How does a protein grip a helical surface where greasy side chains lie among charges and amides? It has to cover the leucines and a tryptophan while leaving their polar neighbours either a partner or access to water. Our target is a bulb-type lectin domain-containing protein from Pseudomonadota, and our binder is a nanobody. Every structure and binding outcome here comes from computation, not experiment.

Target: MGYDVHITRKENWFDKCGPAIALDEWKALTQSDPHMRLDGYASAVVGDGHVLRIDSAGLAVWTAYTGGGGSDCNAWFDFRQGNVVVKNPDGEILRKMWQLAQLLEAKVQGDECEVYGADGHVIL

Starting nanobody: QVQLAETGGGLVQPGGARTLSCAASESISSYNLVGWYRQAPGKPRELVAEISRGGGTLYGDSLKGRFTISRDNAANTVNLQMNNLAPEDTALYYCNAIRRRGGEFYNYWGQGTQVTVSS

Modelled complex:
């Protein structure tokens, strides 16, 4: 499956207890950012030309993302269980995640519990 | 109701240095992020640097190493030290502050201060 990174208020992103980001907080943040678009879904063209669509109420796109080299790369931010999750983020996305985390009074934590700083590097 | 005031702009020679200062009408440490953006004529506004309440700093991709952001809580300012300035750094520089309050996000902008690097 890939490697996920989480914006989380919890000590560890997978904790069942602990402070959660509310969906409405996430929606308000995305609406306040002119470079975020709250779609509520993601879609992609798969190998046979069909469009695959996944619905998620808090799924948003960072429209200023440049790091894919082409126009077909998307920076999808998905709200899941009180966290915001990005699959396989690069350094550009990790820096955006840090900005959003500061606004949410949260941290950026990878699947293995490492914590990312402002520059997209691990600091714990 | 929140006011941000930029100072420190003006003319500077290529290779020169300049410090911009952003003063706020409320405590600068009350904002989640405070930073600097710039806009050259005909170009979109771009991030220069940001500093968080906790002291973490983020820089625009091409600006790392020449520019340094810092917060001075005693003076209630966020400062941008700019070194080795070049004509491409000519722009209107804006202070920006963002705060979460009551479940909402408030985005404040100053009027901007012009930095002009003569060729």
């Amino acid at each position: 499956m890939g490697y996920d990174v989480h914006i989380t208020r919890k000590e560890n992103w997978f904790d069942k207890c602990g402070p959660a980001i509310a969906l409405d907080e996430w929606k308000a943040l995305t609406q306040s950012d002119p470079h975020m678009r709250l779609d509520g879904y993601a879609s992609a063209v798969v190998g046979d030309g069909h469009v695959l669509r996944i619905d998620s109420a808090g799924l948003a796109v960072w429209t200023a993302y440049t790091g894919g080299g082409g126009s077909d790369c998307n920076a999808w931010f998905d709200f899941r269980q009180g966290n915001v999750v990005v699959k396989n983020p690069d350094g550009e996305i990790l820096r955006k995640m840090w900005q959003l985390a500061q606004l949410l009074e949260a941290k950026v934590q990878g699947d293995e519990c490492e914590v990312y700083g402002a520059d997209g590097h691990v600091i714990l | 109701q929140v006011q941000l005031a930029e100072t420190g702009g003006g003319l500077v020679q290529p290779g020169g240095a300049r410090t911009l200062s952003c003063a706020a009408s409320e405590s600068i440490s009350s904002y989640n992020l405070v930073g600097w953006y710039r806009q050259a004529p005909g170009k979109p506004r771009e991030l220069v640097a940001e500093i968080s309440r906790g002291g973490g700093t983020l820089y625009g991709d091409s600006l790392k190493g020449r520019f340094t952001i810092s917060r001075d809580n005693a003076a209630n300012t966020v400062n941008l030290q700019m070194n080795n300035l070049a004509p491409e750094d000519t722009a209107l520089y804006y202070c920006n502050a963002i705060r979460r309050r009551g479940g909402e996000f408030y985005n404040y902008w100053g009027q901007g201060t012009q930095v002009t690097v003569s060729s």

Residues are numbered sequentially along each chain, not by an antibody scheme. Every edit is to the binder, and each variant is compared with the parent, the best design so far.

Is the Thr57→Trp, Leu58→Gln, Phe105→Val variant worse at binding than the parent? Prediction: yes, far worse, and no reliable pose emerges. In the parent's CDR2, Thr57 grazes target Trp98 and Ala118, while Leu58 lies against target Arg95, Trp98, Gln99 and Ala118. In CDR3, Phe105 covers target Ala28, Leu29 and Leu103. Losing nonpolar surface in two places could be costly, but we cannot single out one edit.

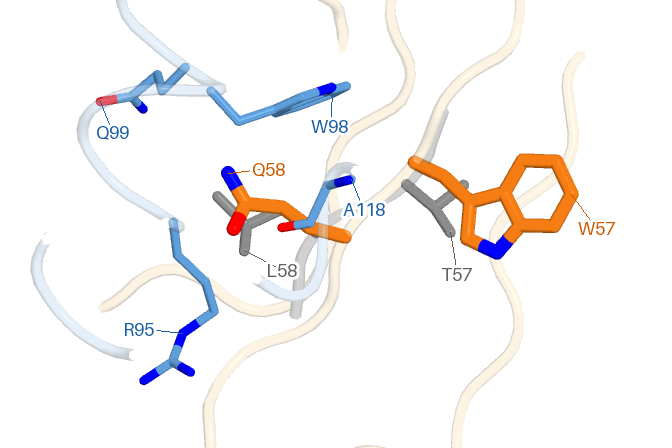
Leu58→Gln and Thr57→Trp near target Arg95, Trp98, Gln99 and Ala118, with old side chains gray, new ones orange and target residues blue. Throughout, dashed lines are the polar contacts of just the one model drawn; the text goes by what most predictions agree on, which may be fewer bonds.

Does Ser52→Asn hurt binding? Prediction: yes, badly, leaving no trustworthy pose. This CDR2 serine nestles against target Trp98 and Gln102, where there may be no room for an amide.

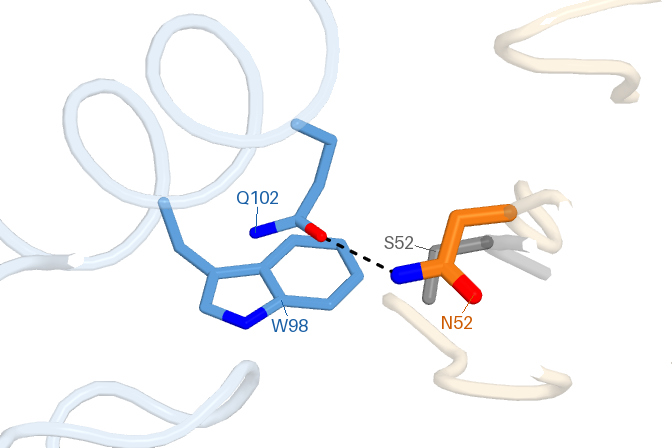
Ser52→Asn beside target Trp98 and Gln102.

What does Phe105→Trp do to target engagement? Prediction: probably much weaker engagement, with no dependable complex. The phenyl ring rests on target Ala28, Leu29 and Leu103, and the broader indole may not fit there.

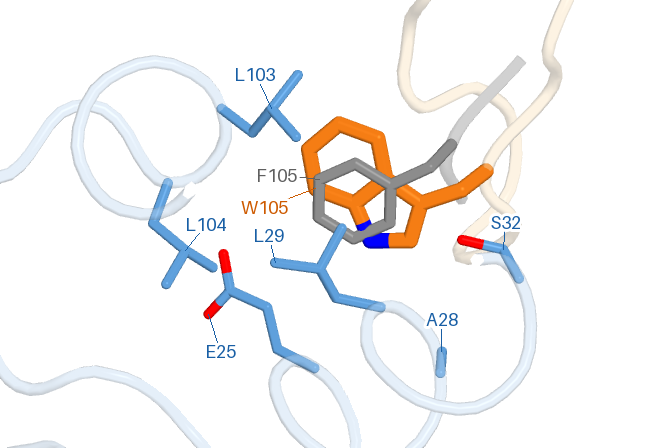
Phe105→Trp near target Ala28, Leu29, Ser32 and Leu103.

Does the Thr57→Ile variant bind worse than the parent? Prediction: no, better, so it becomes the parent. Like threonine, isoleucine only brushes target Trp98 and Ala118, though binder Glu50 now also presses against target Gln99. These contacts hardly explain the gain; perhaps the new side chain steadies CDR2.

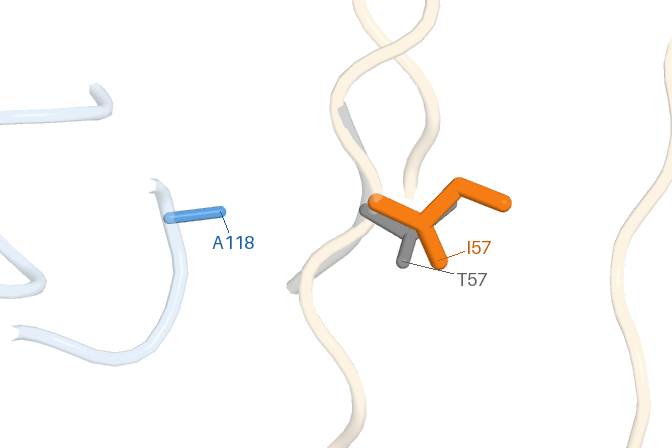
Thr57→Ile beside target Ala118.

Does Phe105→Leu harm binding? Prediction: yes, it weakens it. Leucine keeps target Leu103 but loses Ala28 and Leu29. Binder Asn32 and Leu33, in CDR1, also lose some packing, while binder Asn32 and Arg100 gain contacts with target Glu105. The smaller side chain seems to leave too much of the nonpolar patch uncovered.

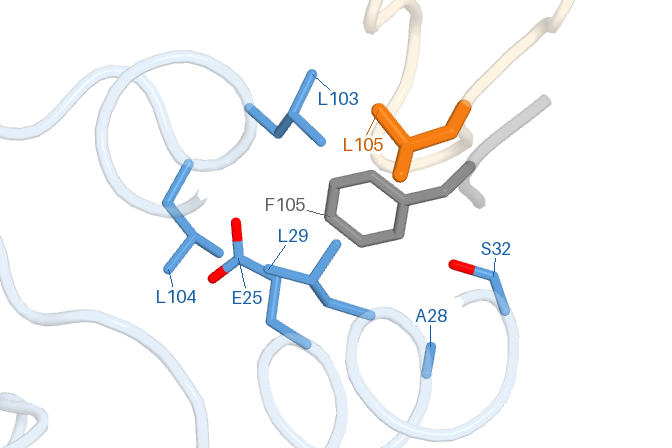
Phe105→Leu near target Ala28, Leu29 and Leu103.

How will Arg100→Phe affect engagement? Prediction: probably far weaker engagement. This CDR3 arginine, despite sitting near the like charge of target Arg9, forms salt bridges with target Glu25 and Glu105. Phenylalanine trades them for packing against target Glu25, Ala28, Leu29, Leu103 and Leu104. Elsewhere, binder Ser52 and Phe105 gain contacts, but binder Asp61 loses its salt bridge to target Arg95, and packing around target Gln99 thins. In this parent, the gains apparently fail to cover the losses.

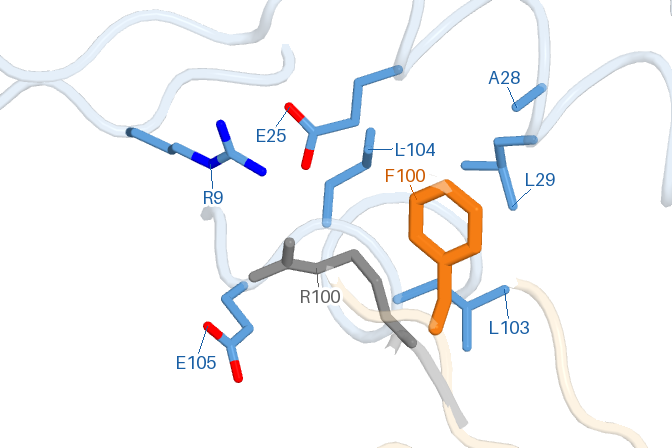
Arg100→Phe near target Arg9, Glu25, Leu29, Leu104 and Glu105.

With Ile57 in place, is the Ser52→Asn variant worse than the parent? Prediction: yes, far worse, again without a credible pose. The serine's spot against target Trp98 and Gln102 still seems too tight.

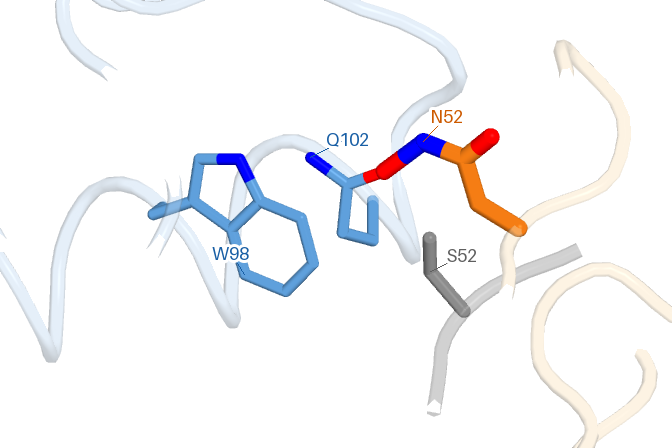
Ser52→Asn next to target Trp98 and Gln102.

Does Gly56→Leu hurt binding? Prediction: yes, severely, and no convincing pose is found. This CDR2 glycine just skims target Trp98. A branched, purely nonpolar side chain may fit poorly here, though without a pose that remains a guess.

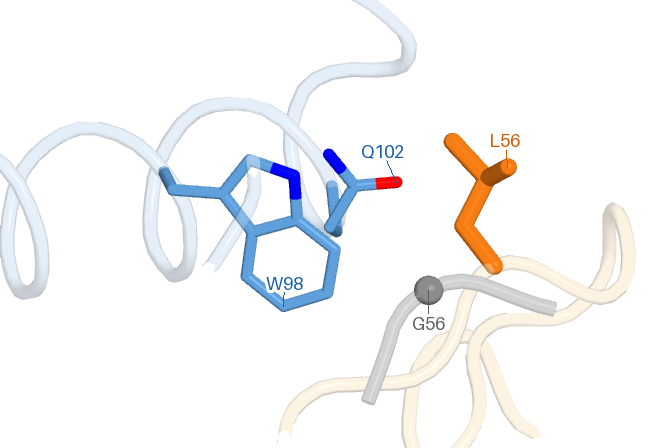
Gly56→Leu near target Trp98 and Gln102.

What follows for engagement from Gly56→Glu, Arg100→Phe and Gly103→Leu together? Prediction: probably stronger engagement, and all three pass into the new parent. Where glycine barely reached, Glu56 lies against target Trp98 and hydrogen-bonds to both that residue and the backbone of target Ala118. Phe100 again swaps salt bridges for the patch around target Leu29 and Leu104. Binder position 103 in CDR3, formerly just grazing target Ala28, now covers target Asp24, Glu25 and Ala28. Binder Asp61 again loses its salt bridge. Since Arg100→Phe alone is predicted to be harmful, its companions evidently matter, but we cannot divide the credit.

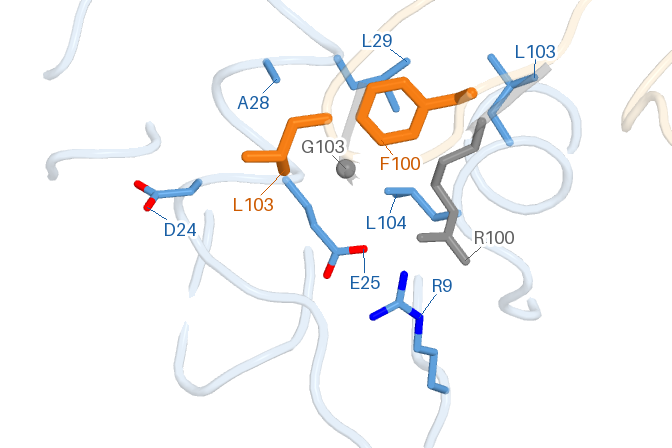
Arg100→Phe and Gly103→Leu near target Asp24, Glu25, Ala28, Leu29 and Leu104.

Is the Leu58→Phe variant a poorer binder than the parent? Prediction: no, they are comparable, and the parent stays. The ring keeps target Arg95 and Ala118, gives up Trp98 and Gln99, and picks up Asp119, which looks like an even exchange.

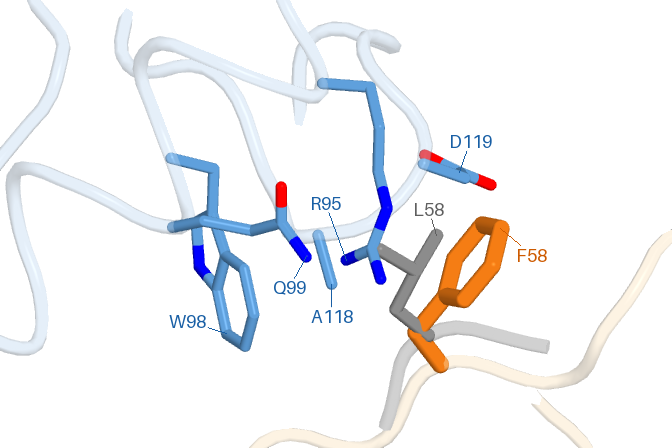
Leu58→Phe among target Arg95, Trp98, Gln99, Ala118 and Asp119.

Do Leu33→Val, Leu58→Phe and Phe105→Arg together impair binding? Prediction: yes, greatly, with no reliable pose. In the parent, Leu33 touches target Trp98, Gln99 and Gln102, and Phe105 touches target Leu29 and Ser32. Because Leu58→Phe is tolerated alone, suspicion falls on shortening Leu33, putting a charge beside target Leu29, or the combination.

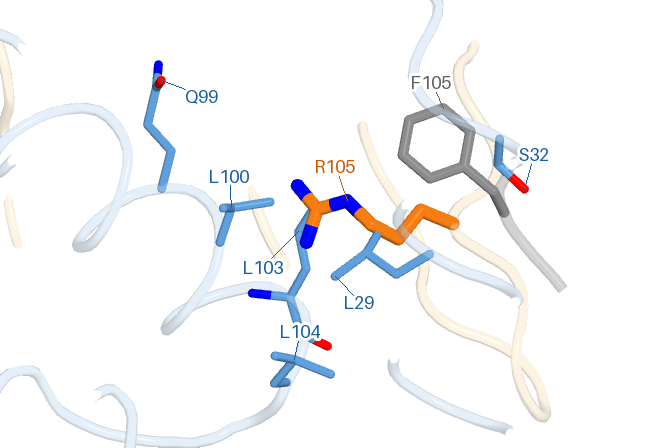
Phe105→Arg near target Leu29, Ser32 and Leu103, with the variant laid onto the parent's pose.

What should we expect of engagement after Ser52→Arg? Prediction: probably much weaker engagement, with no pose to trust. Arginine is far longer than the serine tucked against target Trp98 and Gln102, so crowding would account for this result and the asparagine ones alike.

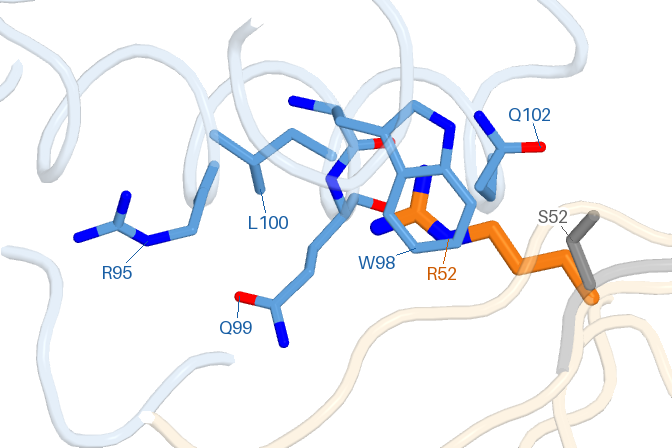
Ser52→Arg near target Trp98 and Gln102, with the variant superimposed on the parent's pose.

Is the Asn32→Phe, Ile98→Asn, Phe100→Leu variant worse at binding than the parent? Prediction: yes, far worse, and its pose is uncertain. Phenylalanine cannot make Asn32's side-chain hydrogen bond to the backbone of target Gln102. Meanwhile, CDR3's Ile98, which rests on target Leu103, turns polar, and the broad Phe100 shrinks. Any of these could contribute.

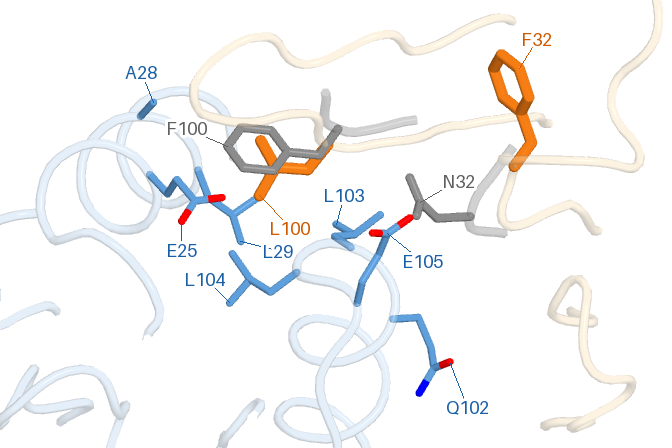
Phe100→Leu and Asn32→Phe near target Leu29, Gln102 and Leu103, with the variant placed in the parent's pose.

Does Leu58→Arg hurt binding? Prediction: yes, a great deal. Arginine keeps target Trp98 but loses Arg95, Gln99 and Ala118, and binder Glu50 loses its hydrogen bond to target Gln99. A positive charge is plausibly unwelcome near target Arg95, where uncharged leucine and phenylalanine both fit.

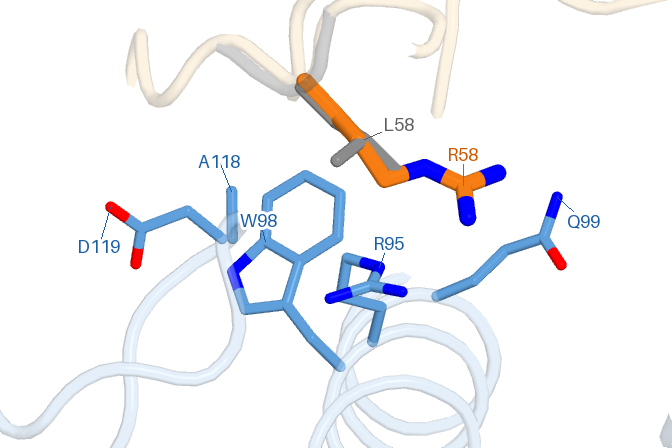
Leu58→Arg near target Arg95, Trp98, Gln99 and Ala118.

How do Gly55→Ser, Glu56→Asp and Phe105→Leu alter engagement? Prediction: probably no change, so we keep the parent. CDR2 position 55 makes no lasting contact either way, and Asp56 preserves both of glutamate's hydrogen bonds. Leu105 touches target Ser32 and Leu103 instead of Leu29 and Ser32, while binder Leu103 lets go of target Asp24. Leucine may cost less at 105 now that Phe100 covers target Ala28 and Leu29, though the accompanying edits cloud that inference.

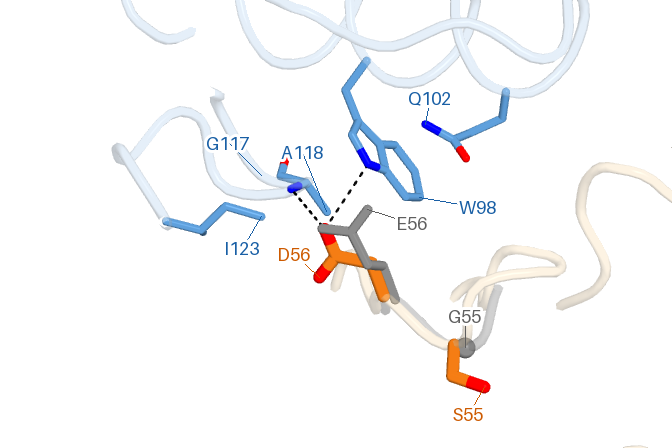
Glu56→Asp and Gly55→Ser near target Trp98, Gly117 and Ala118.

Does the Ile98→Lys variant bind less well than the parent? Prediction: no, it binds better and becomes the parent. Lysine only grazes target Leu103, where isoleucine sat firmly, and binder Phe105 now leans on that leucine. This shift may help, but the contacts offer no clear explanation, and the lysine shows no salt bridge.

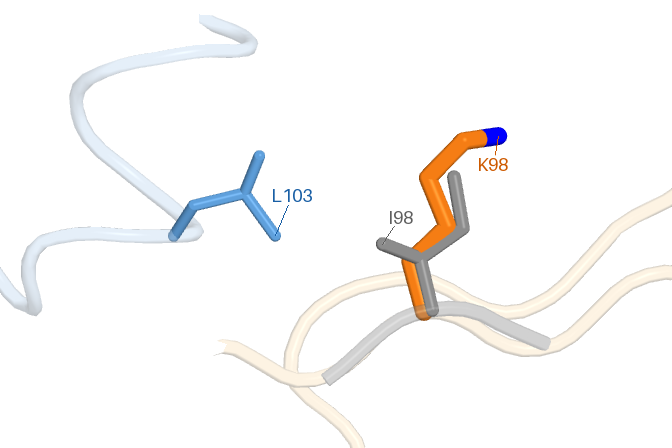
Ile98→Lys beside target Leu103.

Do Glu50→Arg, Ser52→Ile and Phe105→Met damage binding? Prediction: yes, heavily, and the nanobody adopts a different pose. CDR2 position 50 leaves its hydrogen bond with target Gln99 for a salt bridge to target Glu25 and a hydrogen bond to the backbone of target Leu103, close to the like charge of target Arg9. Position 52 moves from target Trp98 and Gln102 to Ala28 and Leu29, and position 105 from target Ser32 and Leu103 to Trp98. The two loops have roughly exchanged patches, and no single edit can be blamed.

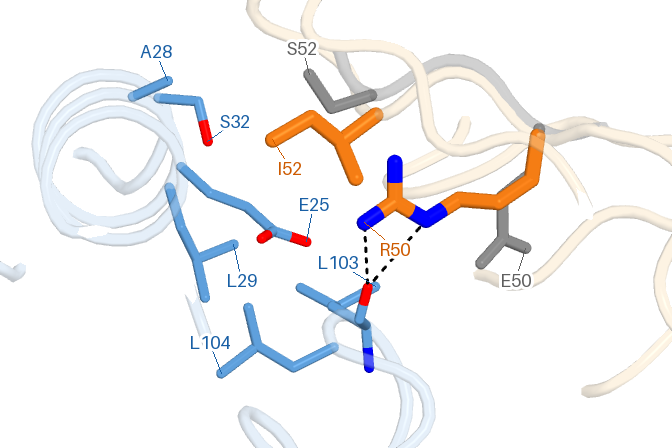
Ser52→Ile and Glu50→Arg near target Glu25, Ala28, Leu29 and Leu103, with the parent laid onto the variant's pose.

The best design overall carries Gly56→Glu, Thr57→Ile, Ile98→Lys, Arg100→Phe and Gly103→Leu. It is predicted to bind far better than the starting nanobody, with a confidently modelled interface.

Final nanobody: QVQLAETGGGLVQPGGARTLSCAASESISSYNLVGWYRQAPGKPRELVAEISRGGEILYGDSLKGRFTISRDNAANTVNLQMNNLAPEDTALYYCNAKRFRGLEFYNYWGQGTQVTVSS

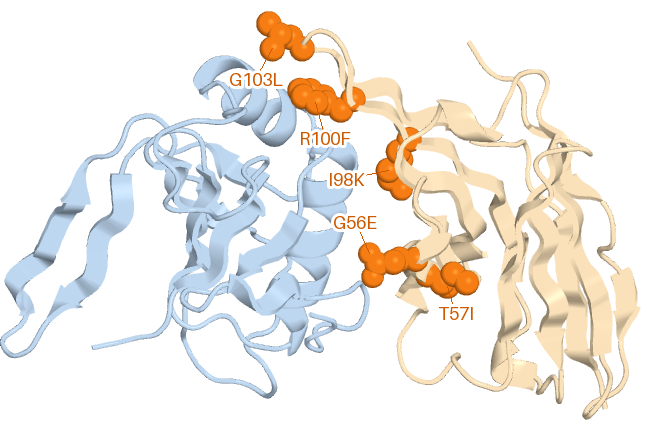
The whole final complex, with the target pale blue, the binder pale orange and side chains that differ from the start as orange spheres.

So what does this target want? Around its Trp98, the predictions favor a small serine at binder position 52, an acidic hydrogen-bond acceptor at 56, and leucine or phenylalanine at 58. Binder Asn32, Leu33, Glu50 and Arg53 remain in support, engaging target Gln102, Trp98, Gln99 and Glu105 respectively, though none is tested alone. Over target Ala28, Leu29 and Leu103, they favor nonpolar cover from binder Phe100, Leu103 and Phe105, with Phe100 favored only when it arrives alongside binder Glu56 and Leu103. At the margins they prefer Ile57 and Lys98, for unclear reasons. They advise against larger side chains at 52, leucine at 56, arginine at 58, tryptophan at 105, and giving up Arg100's salt bridges without compensation.